User: Which surface of the target, a carrier domain-containing protein, does this minibinder cover?

Target: MAGRPDLGRADLLTMLAEMTAKPVDQVSDRVGSMELAWLVHLVEQRYDRRLDLTDDQLAGIRTVDDALVVFHTCLTAPADG

Starting binder: SAEEFREAIKRFIHVAKVSKTLSKKAFDMMIADLRRLFREAGKAGVEVAKEYLDELKDLLKEVEEKYGEEEKEKLEKLIRYFEEGIGKNQ

Co-folded model of the target and the binder:
């Protein structure tokens, strides 16, 4: 079921909380390389989609909002196929 | 920095303990990040690696069971990389 990217800021923060063992309201907004790998994994799993981020996209992700924009771009693109 | 490296190791260990699945891509990204942060942390990173080395070794069986033999071998290689760095600075 493609075409329903209901991924929001709260979802990404919840995913980061799983990685940090912290309550979601204590999770940092900062997304480093370790956090990005985790988010990519979970978002790919959730939507059963490949996220083929470019080097420029990867370098540009520093916050949850950055990641959300990039993920929405990837998830709203037509699937190849 | 050494603190970025410490947090990254803690995140990796936690993920490996709580997540039943992890894509090869994500695992590779995490391993590469740990290797890079170790190098960037310099001498202080050696102390951080020493602190977590046993816990990383304890993960090898679980990593193999959850993610596969290839992922276990990558973690083994990372551990040896840390051990070599520790030996050179001791």
């Amino acid at each position: 079921m493609a075409g329903r990217p209901d991924l929001g800021r709260a979802d990404l923060l919840t995913m980061l909380a799983e990685m940090t063992a912290k309550p979601v309201d204590q999770v940092s907004d900062r997304v480093g390389s370790m956090e990005l790998a985790w988010l990519v994994h979970l978002v790919e799993q959730r939507y059963d989609r490949r996220l083929d981020l470019t080097d420029d996209q990867l370098a540009g992700i520093r916050t949850v909002d950055d990641a959300l924009v990039v993920f929405h771009t990837c998830l709203t693109a037509p699937a190849d196929g | 920095s050494a603190e970025e490296f410490r947090e990254a190791i803690k995140r990796f260990i936690h993920v490996a303990k709580v997540s039943k699945t992890l894509s090869k891509k994500a695992f590779d990204m995490m391993i590469a990040d740990l290797r890079r942060l170790f190098r960037e942390a310099g001498k202080a990173g050696v102390e951080v690696a020493k602190e977590y080395l046993d816990e990383l070794k304890d993960l090898l069986k679980e990593v193999e069971e959850k993610y596969g033999e290839e992922e276990k071998e990558k973690l083994e290689k990372l551990i040896r990389y840390f051990e070599e760095g520790i030996g050179k600075n001791q």

Model: It covers a mostly helical patch around target Met19, Met34, Trp38 and His41, using its first two helices and the loop between them. All structures and outcomes here are predictions, with no experimental test behind them. Each variant mutates the best binder so far, the incumbent, and is compared with it.

User: What happens with Arg11 to Val and Leu22 to Met?

Model: The modelled interaction gets far weaker. Binder Arg11 lies against target Met19 and Thr20, and binder Leu22 against target Trp38 and His41. Valine may lack the reach, or methionine the shape, but the variant cannot be placed reliably.

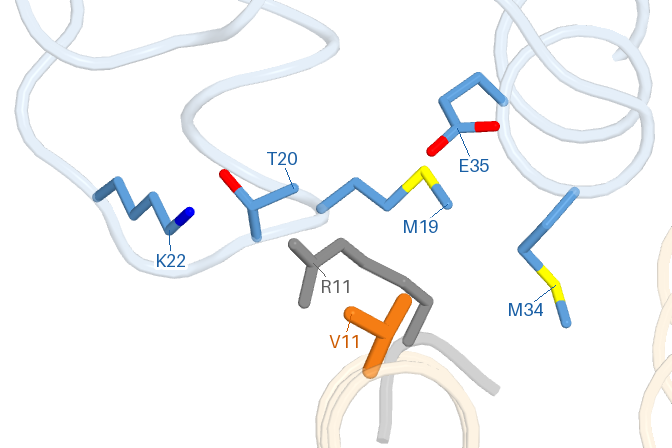
Arg11 to Val, with the old side chain gray, the new one orange, and target residues including Met19 and Thr20 blue. These views use one predicted model apiece and draw its polar contacts as dashes; some don't hold up in repeat predictions, and the text doesn't count them.

User: And Met30 to Leu with Asp33 to Phe?

Model: Predicted affinity decreases sharply. Binder Met30 fits against target Met34, Ala37 and Trp38, while binder Asp33 meets target Ser33. No dependable complex emerges; branching or aromatic bulk may crowd this region.

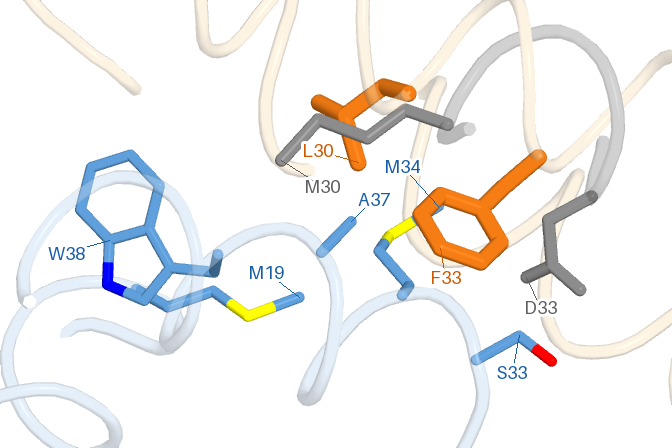
Met30 to Leu and Asp33 to Phe, with target Ser33, Met34 and Trp38.

User: What about Arg11 to Glu and Lys25 to Leu?

Model: The modelled interface deteriorates badly. Glutamate still touches target Met19 and Thr20, but brings negative charge near target Glu35. Leucine loses the lysine's salt bridge to target Glu44 and its hydrogen bond to the target's Leu51 backbone. Either change could be costly.

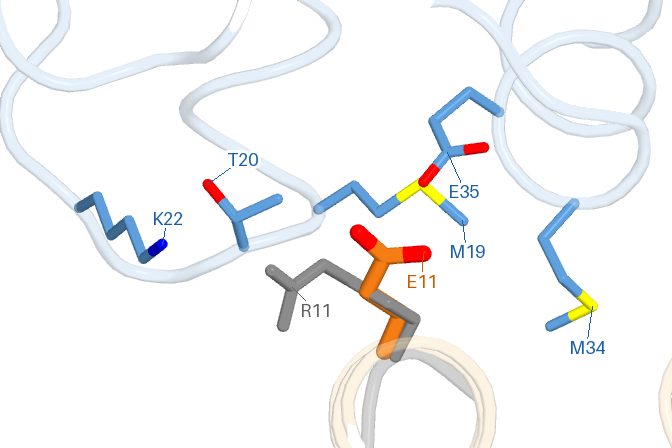
Arg11 to Glu, with target Met19, Thr20 and Glu35.

User: How do Met29 to Ala and Asp33 to Ala fare?

Model: The modelled interface improves, making this the incumbent. Binder residue 29 now only grazes target Ala37, residue 33 still meets target Ser33, and binder Lys25 gains a salt bridge to target Asp52. Removing a carboxylate may make this surface easier to bury, though neither mutation is tested alone.

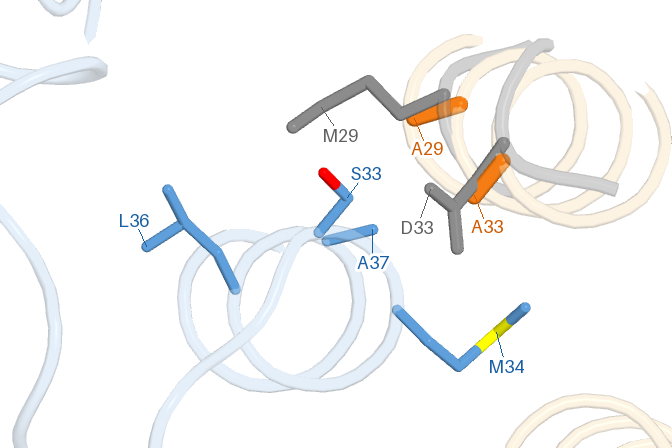
Met29 to Ala and Asp33 to Ala, with target Ser33 and Ala37.

User: Val15 to Ile with Ser23 to Thr?

Model: This variant is much less likely to bind, by the model. Isoleucine keeps valine's contacts with target Met19 and Trp38, but binder residue 23 loses its backbone hydrogen bond to target His41. A disturbed loop or crowding by isoleucine could be responsible.

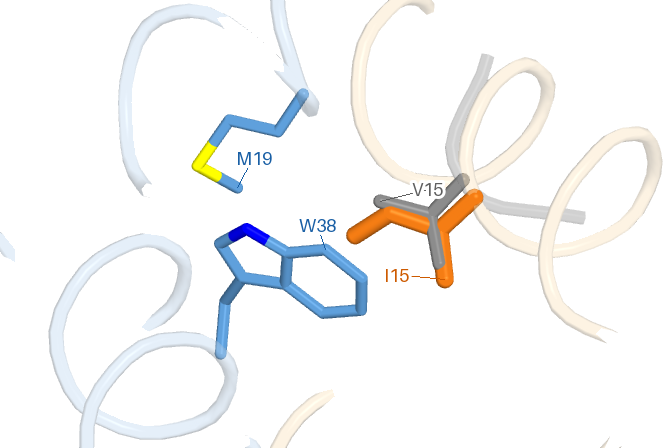
Val15 to Ile, with target Met19 and Trp38.

User: Suppose Ser23 to Thr comes with Ala26 to Phe?

Model: Predicted affinity decreases steeply. Both original residues contact target His41, and a phenyl ring may not fit where alanine's methyl sits. The variant has no trustworthy placement, and threonine remains a suspect too.

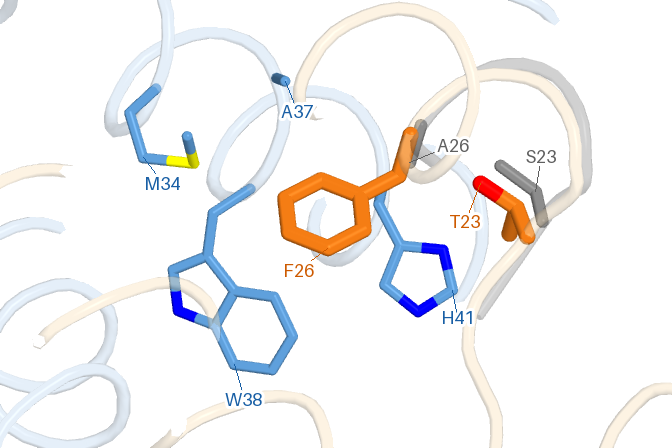
Ser23 to Thr and Ala26 to Phe, overlaid on the incumbent's pose, with target Trp38 and His41.

User: What do Ser19 to Asn and Arg36 to Glu do?

Model: Predicted affinity is about unchanged, so the incumbent stays. Asparagine rests on target Trp38 as serine does, while glutamate loses arginine's hydrogen bond to target Ser33. Binder Thr21 loses hydrogen bonds to target His41 and Gln45, but binder Ser23 gains one to that histidine, perhaps compensating.

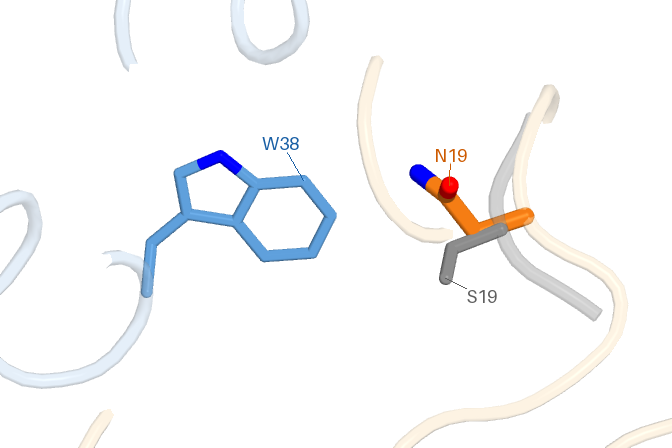
Ser19 to Asn, with target Trp38.

User: And Ser23 to Asp with Leu34 to Glu?

Model: The modelled interaction gets much weaker, leaving no reliable arrangement. Binder Ser23 bonds through backbone to target His41, and binder Leu34 touches target Met34. Carboxylates probably suit neither that greasy methionine nor the neighbourhood of target Glu44.

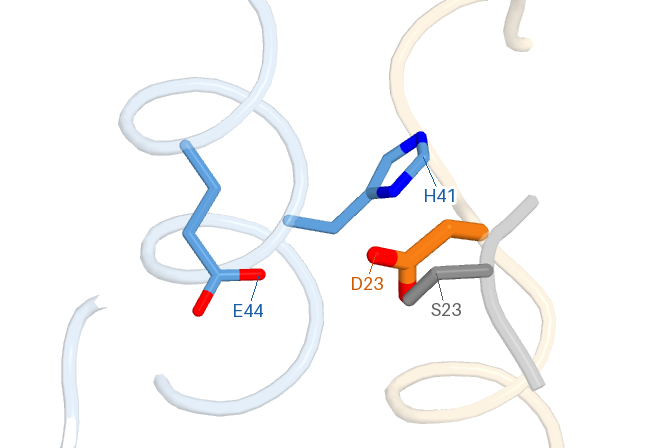
Ser23 to Asp, overlaid on the incumbent's pose, with target His41 and Glu44.

User: How about Arg11 to Trp and Ala26 to Gly?

Model: By the model, binding becomes far less likely, and the pose is uncertain. The incumbent's Arg11 forms a salt bridge with target Glu35, which tryptophan cannot replace. Glycine removes the methyl against target His41 and may loosen the binder's second helix.

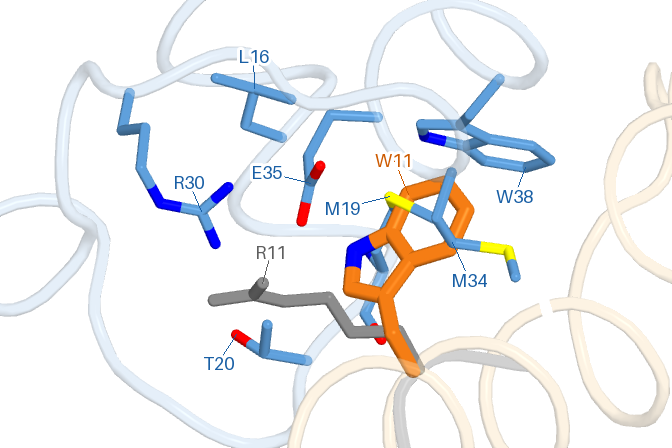
Arg11 to Trp, overlaid on the incumbent's pose, with target Met19, Thr20 and Glu35.

User: Val18 to Met with Lys25 to Arg?

Model: The modelled interface deteriorates. Methionine loses valine's light touch on target Glu18. Arginine keeps the salt bridges to target Glu44 and Asp52 but approaches target Arg50, where like charges may repel.

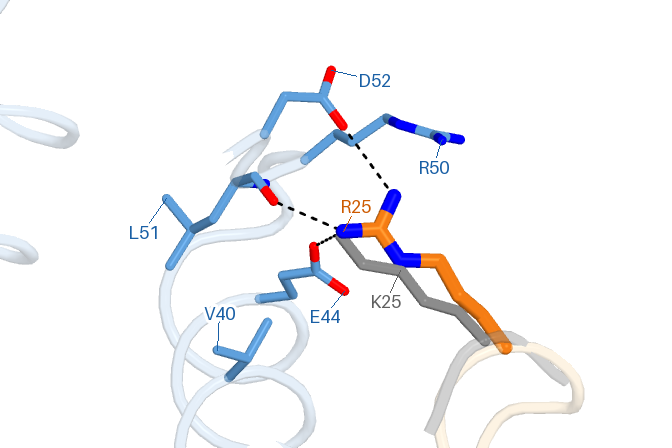
Lys25 to Arg, with target Glu44, Arg50 and Asp52.

User: What follows from His14 to Asn and Leu60 to Val?

Model: Predicted affinity increases, and both mutations carry forward. Histidine hydrogen-bonds to the target's Glu18 backbone and lies against target Met19 and Thr20; asparagine only brushes those last two. Binder residue 60, in the third helix, has no consistent target contact before or after, and binder Lys25 loses its bridge to target Asp52. The contacts do not explain the gain.

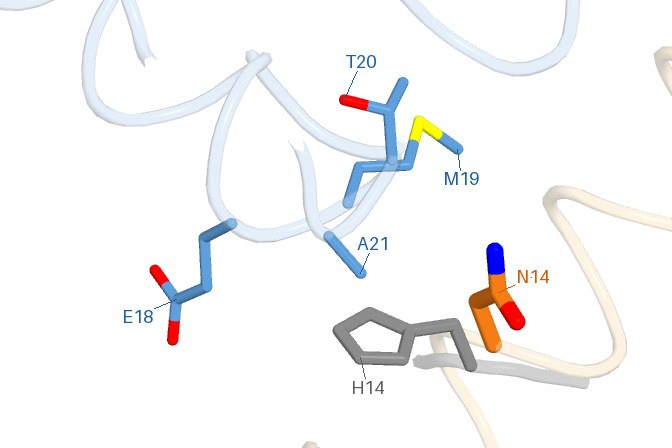
His14 to Asn, with target Glu18, Met19 and Thr20.

User: And Ala8 to Phe with Leu34 to Arg?

Model: The modelled interaction becomes far weaker. Both original residues nestle against target Met34, which may tolerate neither added bulk nor charge. No credible pose is available to check this.

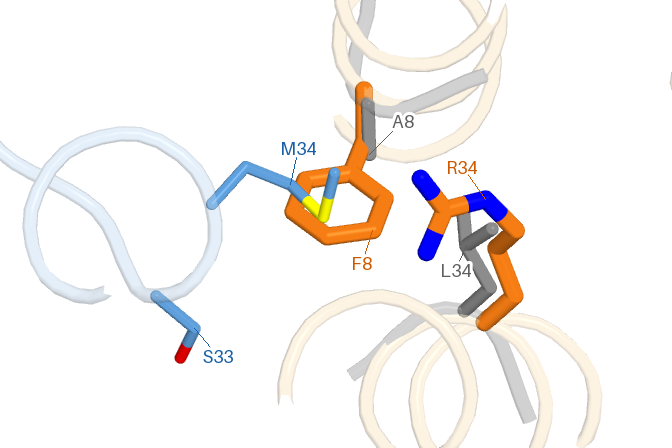
Ala8 to Phe and Leu34 to Arg, overlaid on the incumbent's pose, with target Ser33 and Met34.

User: What about Glu4 to Tyr and Lys25 to Thr?

Model: There is a large decrease in predicted affinity, with no settled binding mode. Binder Glu4 only skims target Arg30, whereas binder Lys25 bonds to target Glu44 and the Leu51 backbone. Threonine is uncharged and probably too short for that role, though tyrosine may also interfere.

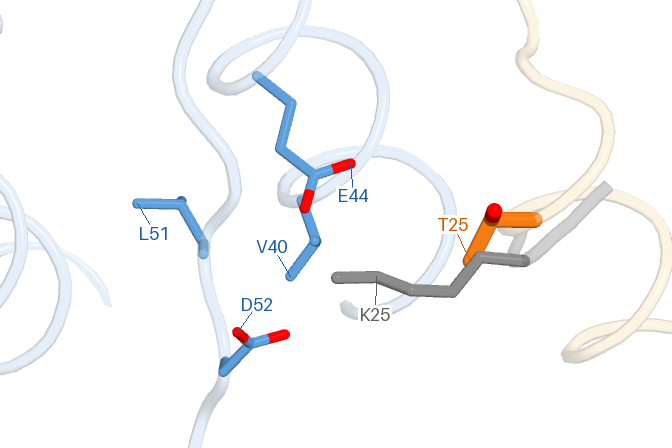
Lys25 to Thr, overlaid on the incumbent's pose, with target Glu44 and Leu51.

User: Ala8 to Leu with Arg36 to Ala?

Model: The model makes this variant much less likely to bind and cannot position it reliably. Leucine may crowd target Met34, where alanine fits, and shortening binder Arg36 removes the side chain that bonds to target Ser33.

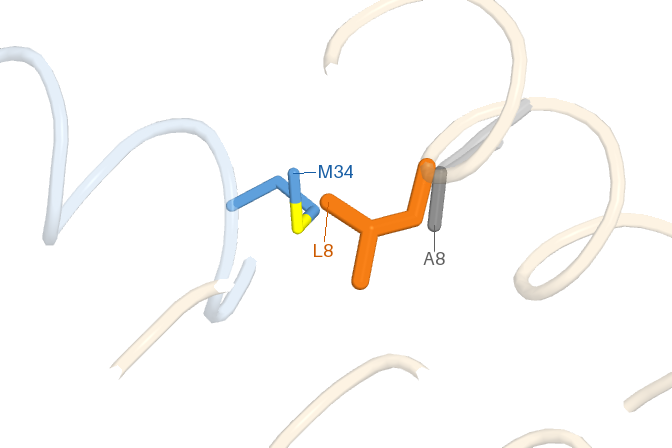
Ala8 to Leu, overlaid on the incumbent's pose, with target Met34.

User: How do Val18 to Ile and Ala29 to Met fare?

Model: The modelled interaction gets stronger, giving a new incumbent. Isoleucine settles against target Glu18, which valine hardly reaches, and the restored methionine covers target Leu36 and Ala37. Fuller packing at either site could explain it, and the earlier gain may not have needed alanine at binder position 29.

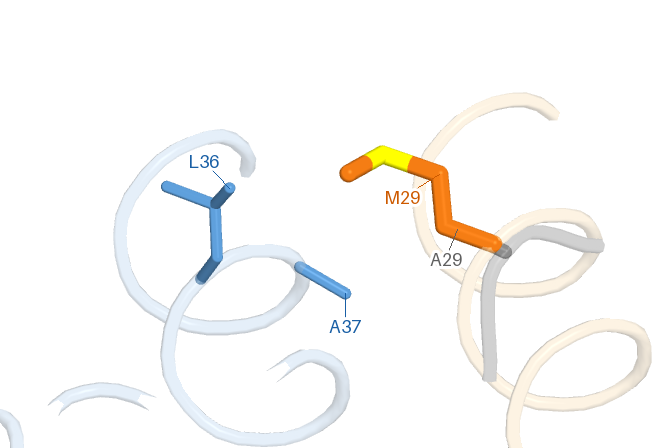
Ala29 to Met, with target Leu36 and Ala37.

User: And Arg11 to Asn with Ile13 to Leu?

Model: Predicted affinity decreases greatly. Asparagine still meets target Met19 and Thr20 but loses the salt bridge to target Glu35, a plausible cause, since binder residue 13 has no lasting target contact either way. Binder Ser19 also leaves target Trp38, although binder Glu7 gains a bridge to target Lys22.

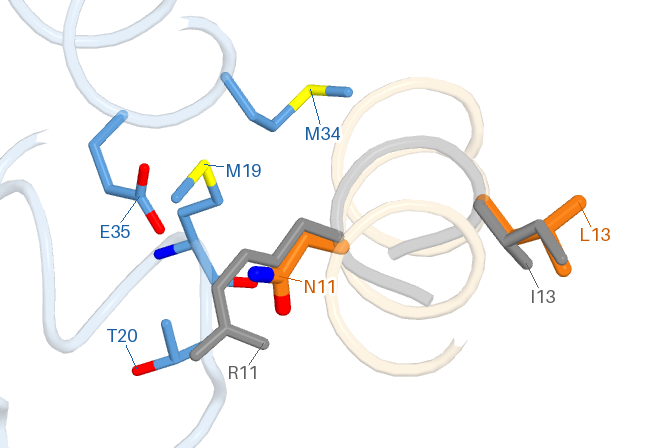
Arg11 to Asn and Ile13 to Leu, with target Met19, Thr20 and Glu35.

User: What happens with Ala8 to Gln and Ala26 to Arg?

Model: The modelled interface deteriorates severely. Glutamine adds hydrogen bonds around target Met34, and arginine reaches beyond target His41 to pair with target Glu44. However, binder Lys25 loses its own bridge to that glutamate, binder Leu22 leaves target Trp38, and binder Ser23 loses its backbone bond to target His41. The longer side chains seem to win contacts by displacing existing ones.

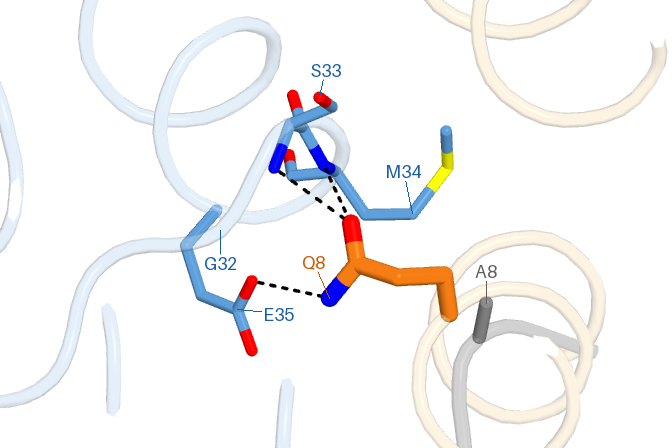
Ala8 to Gln, with target Ser33, Met34 and Glu35.

User: Which design is best overall?

Model: The incumbent carrying His14 to Asn, Val18 to Ile, Asp33 to Ala and Leu60 to Val. Its predicted affinity is far above the starting binder's, and its interface is modelled with confidence.

Final binder: SAEEFREAIKRFINVAKISKTLSKKAFDMMIAALRRLFREAGKAGVEVAKEYLDELKDLVKEVEEKYGEEEKEKLEKLIRYFEEGIGKNQ

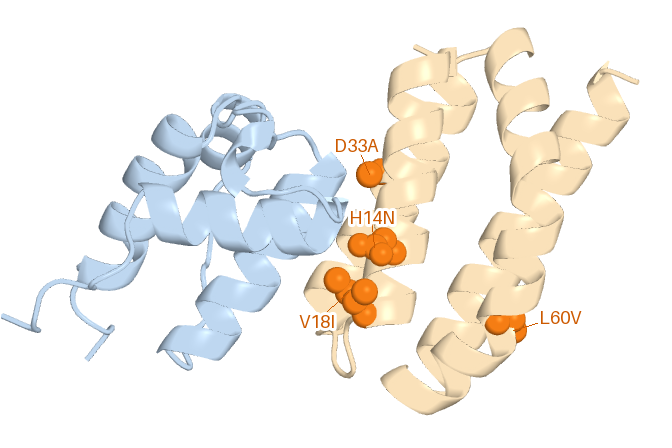
The final complex, with the target pale blue, the binder pale orange, and side chains that differ from the start as orange spheres.

User: What does this target want from a binder?

Model: The predictions favor a nonpolar centre: binder Ala8, Phe12, Met30 and Leu34 around target Met34, and binder Val15 and Leu22 against target Trp38. Binder Ile18 and Met29 extend that packing.

Around it, they favor binder Arg11 and Lys25, long positive side chains reaching target Glu35 and Glu44. Hydrogen bonds link binder Asn14 to the target backbone, binder Arg36 to target Ser33, and the binder loop at Thr21 and Ser23 to target His41.

Because mutations come in pairs, individual preferences are inferences. Still, the predictions favor alanine at binder positions 8, 26 and 33, and disfavor bulk there, charge at 34, or replacing Arg11, Ser23 or Lys25.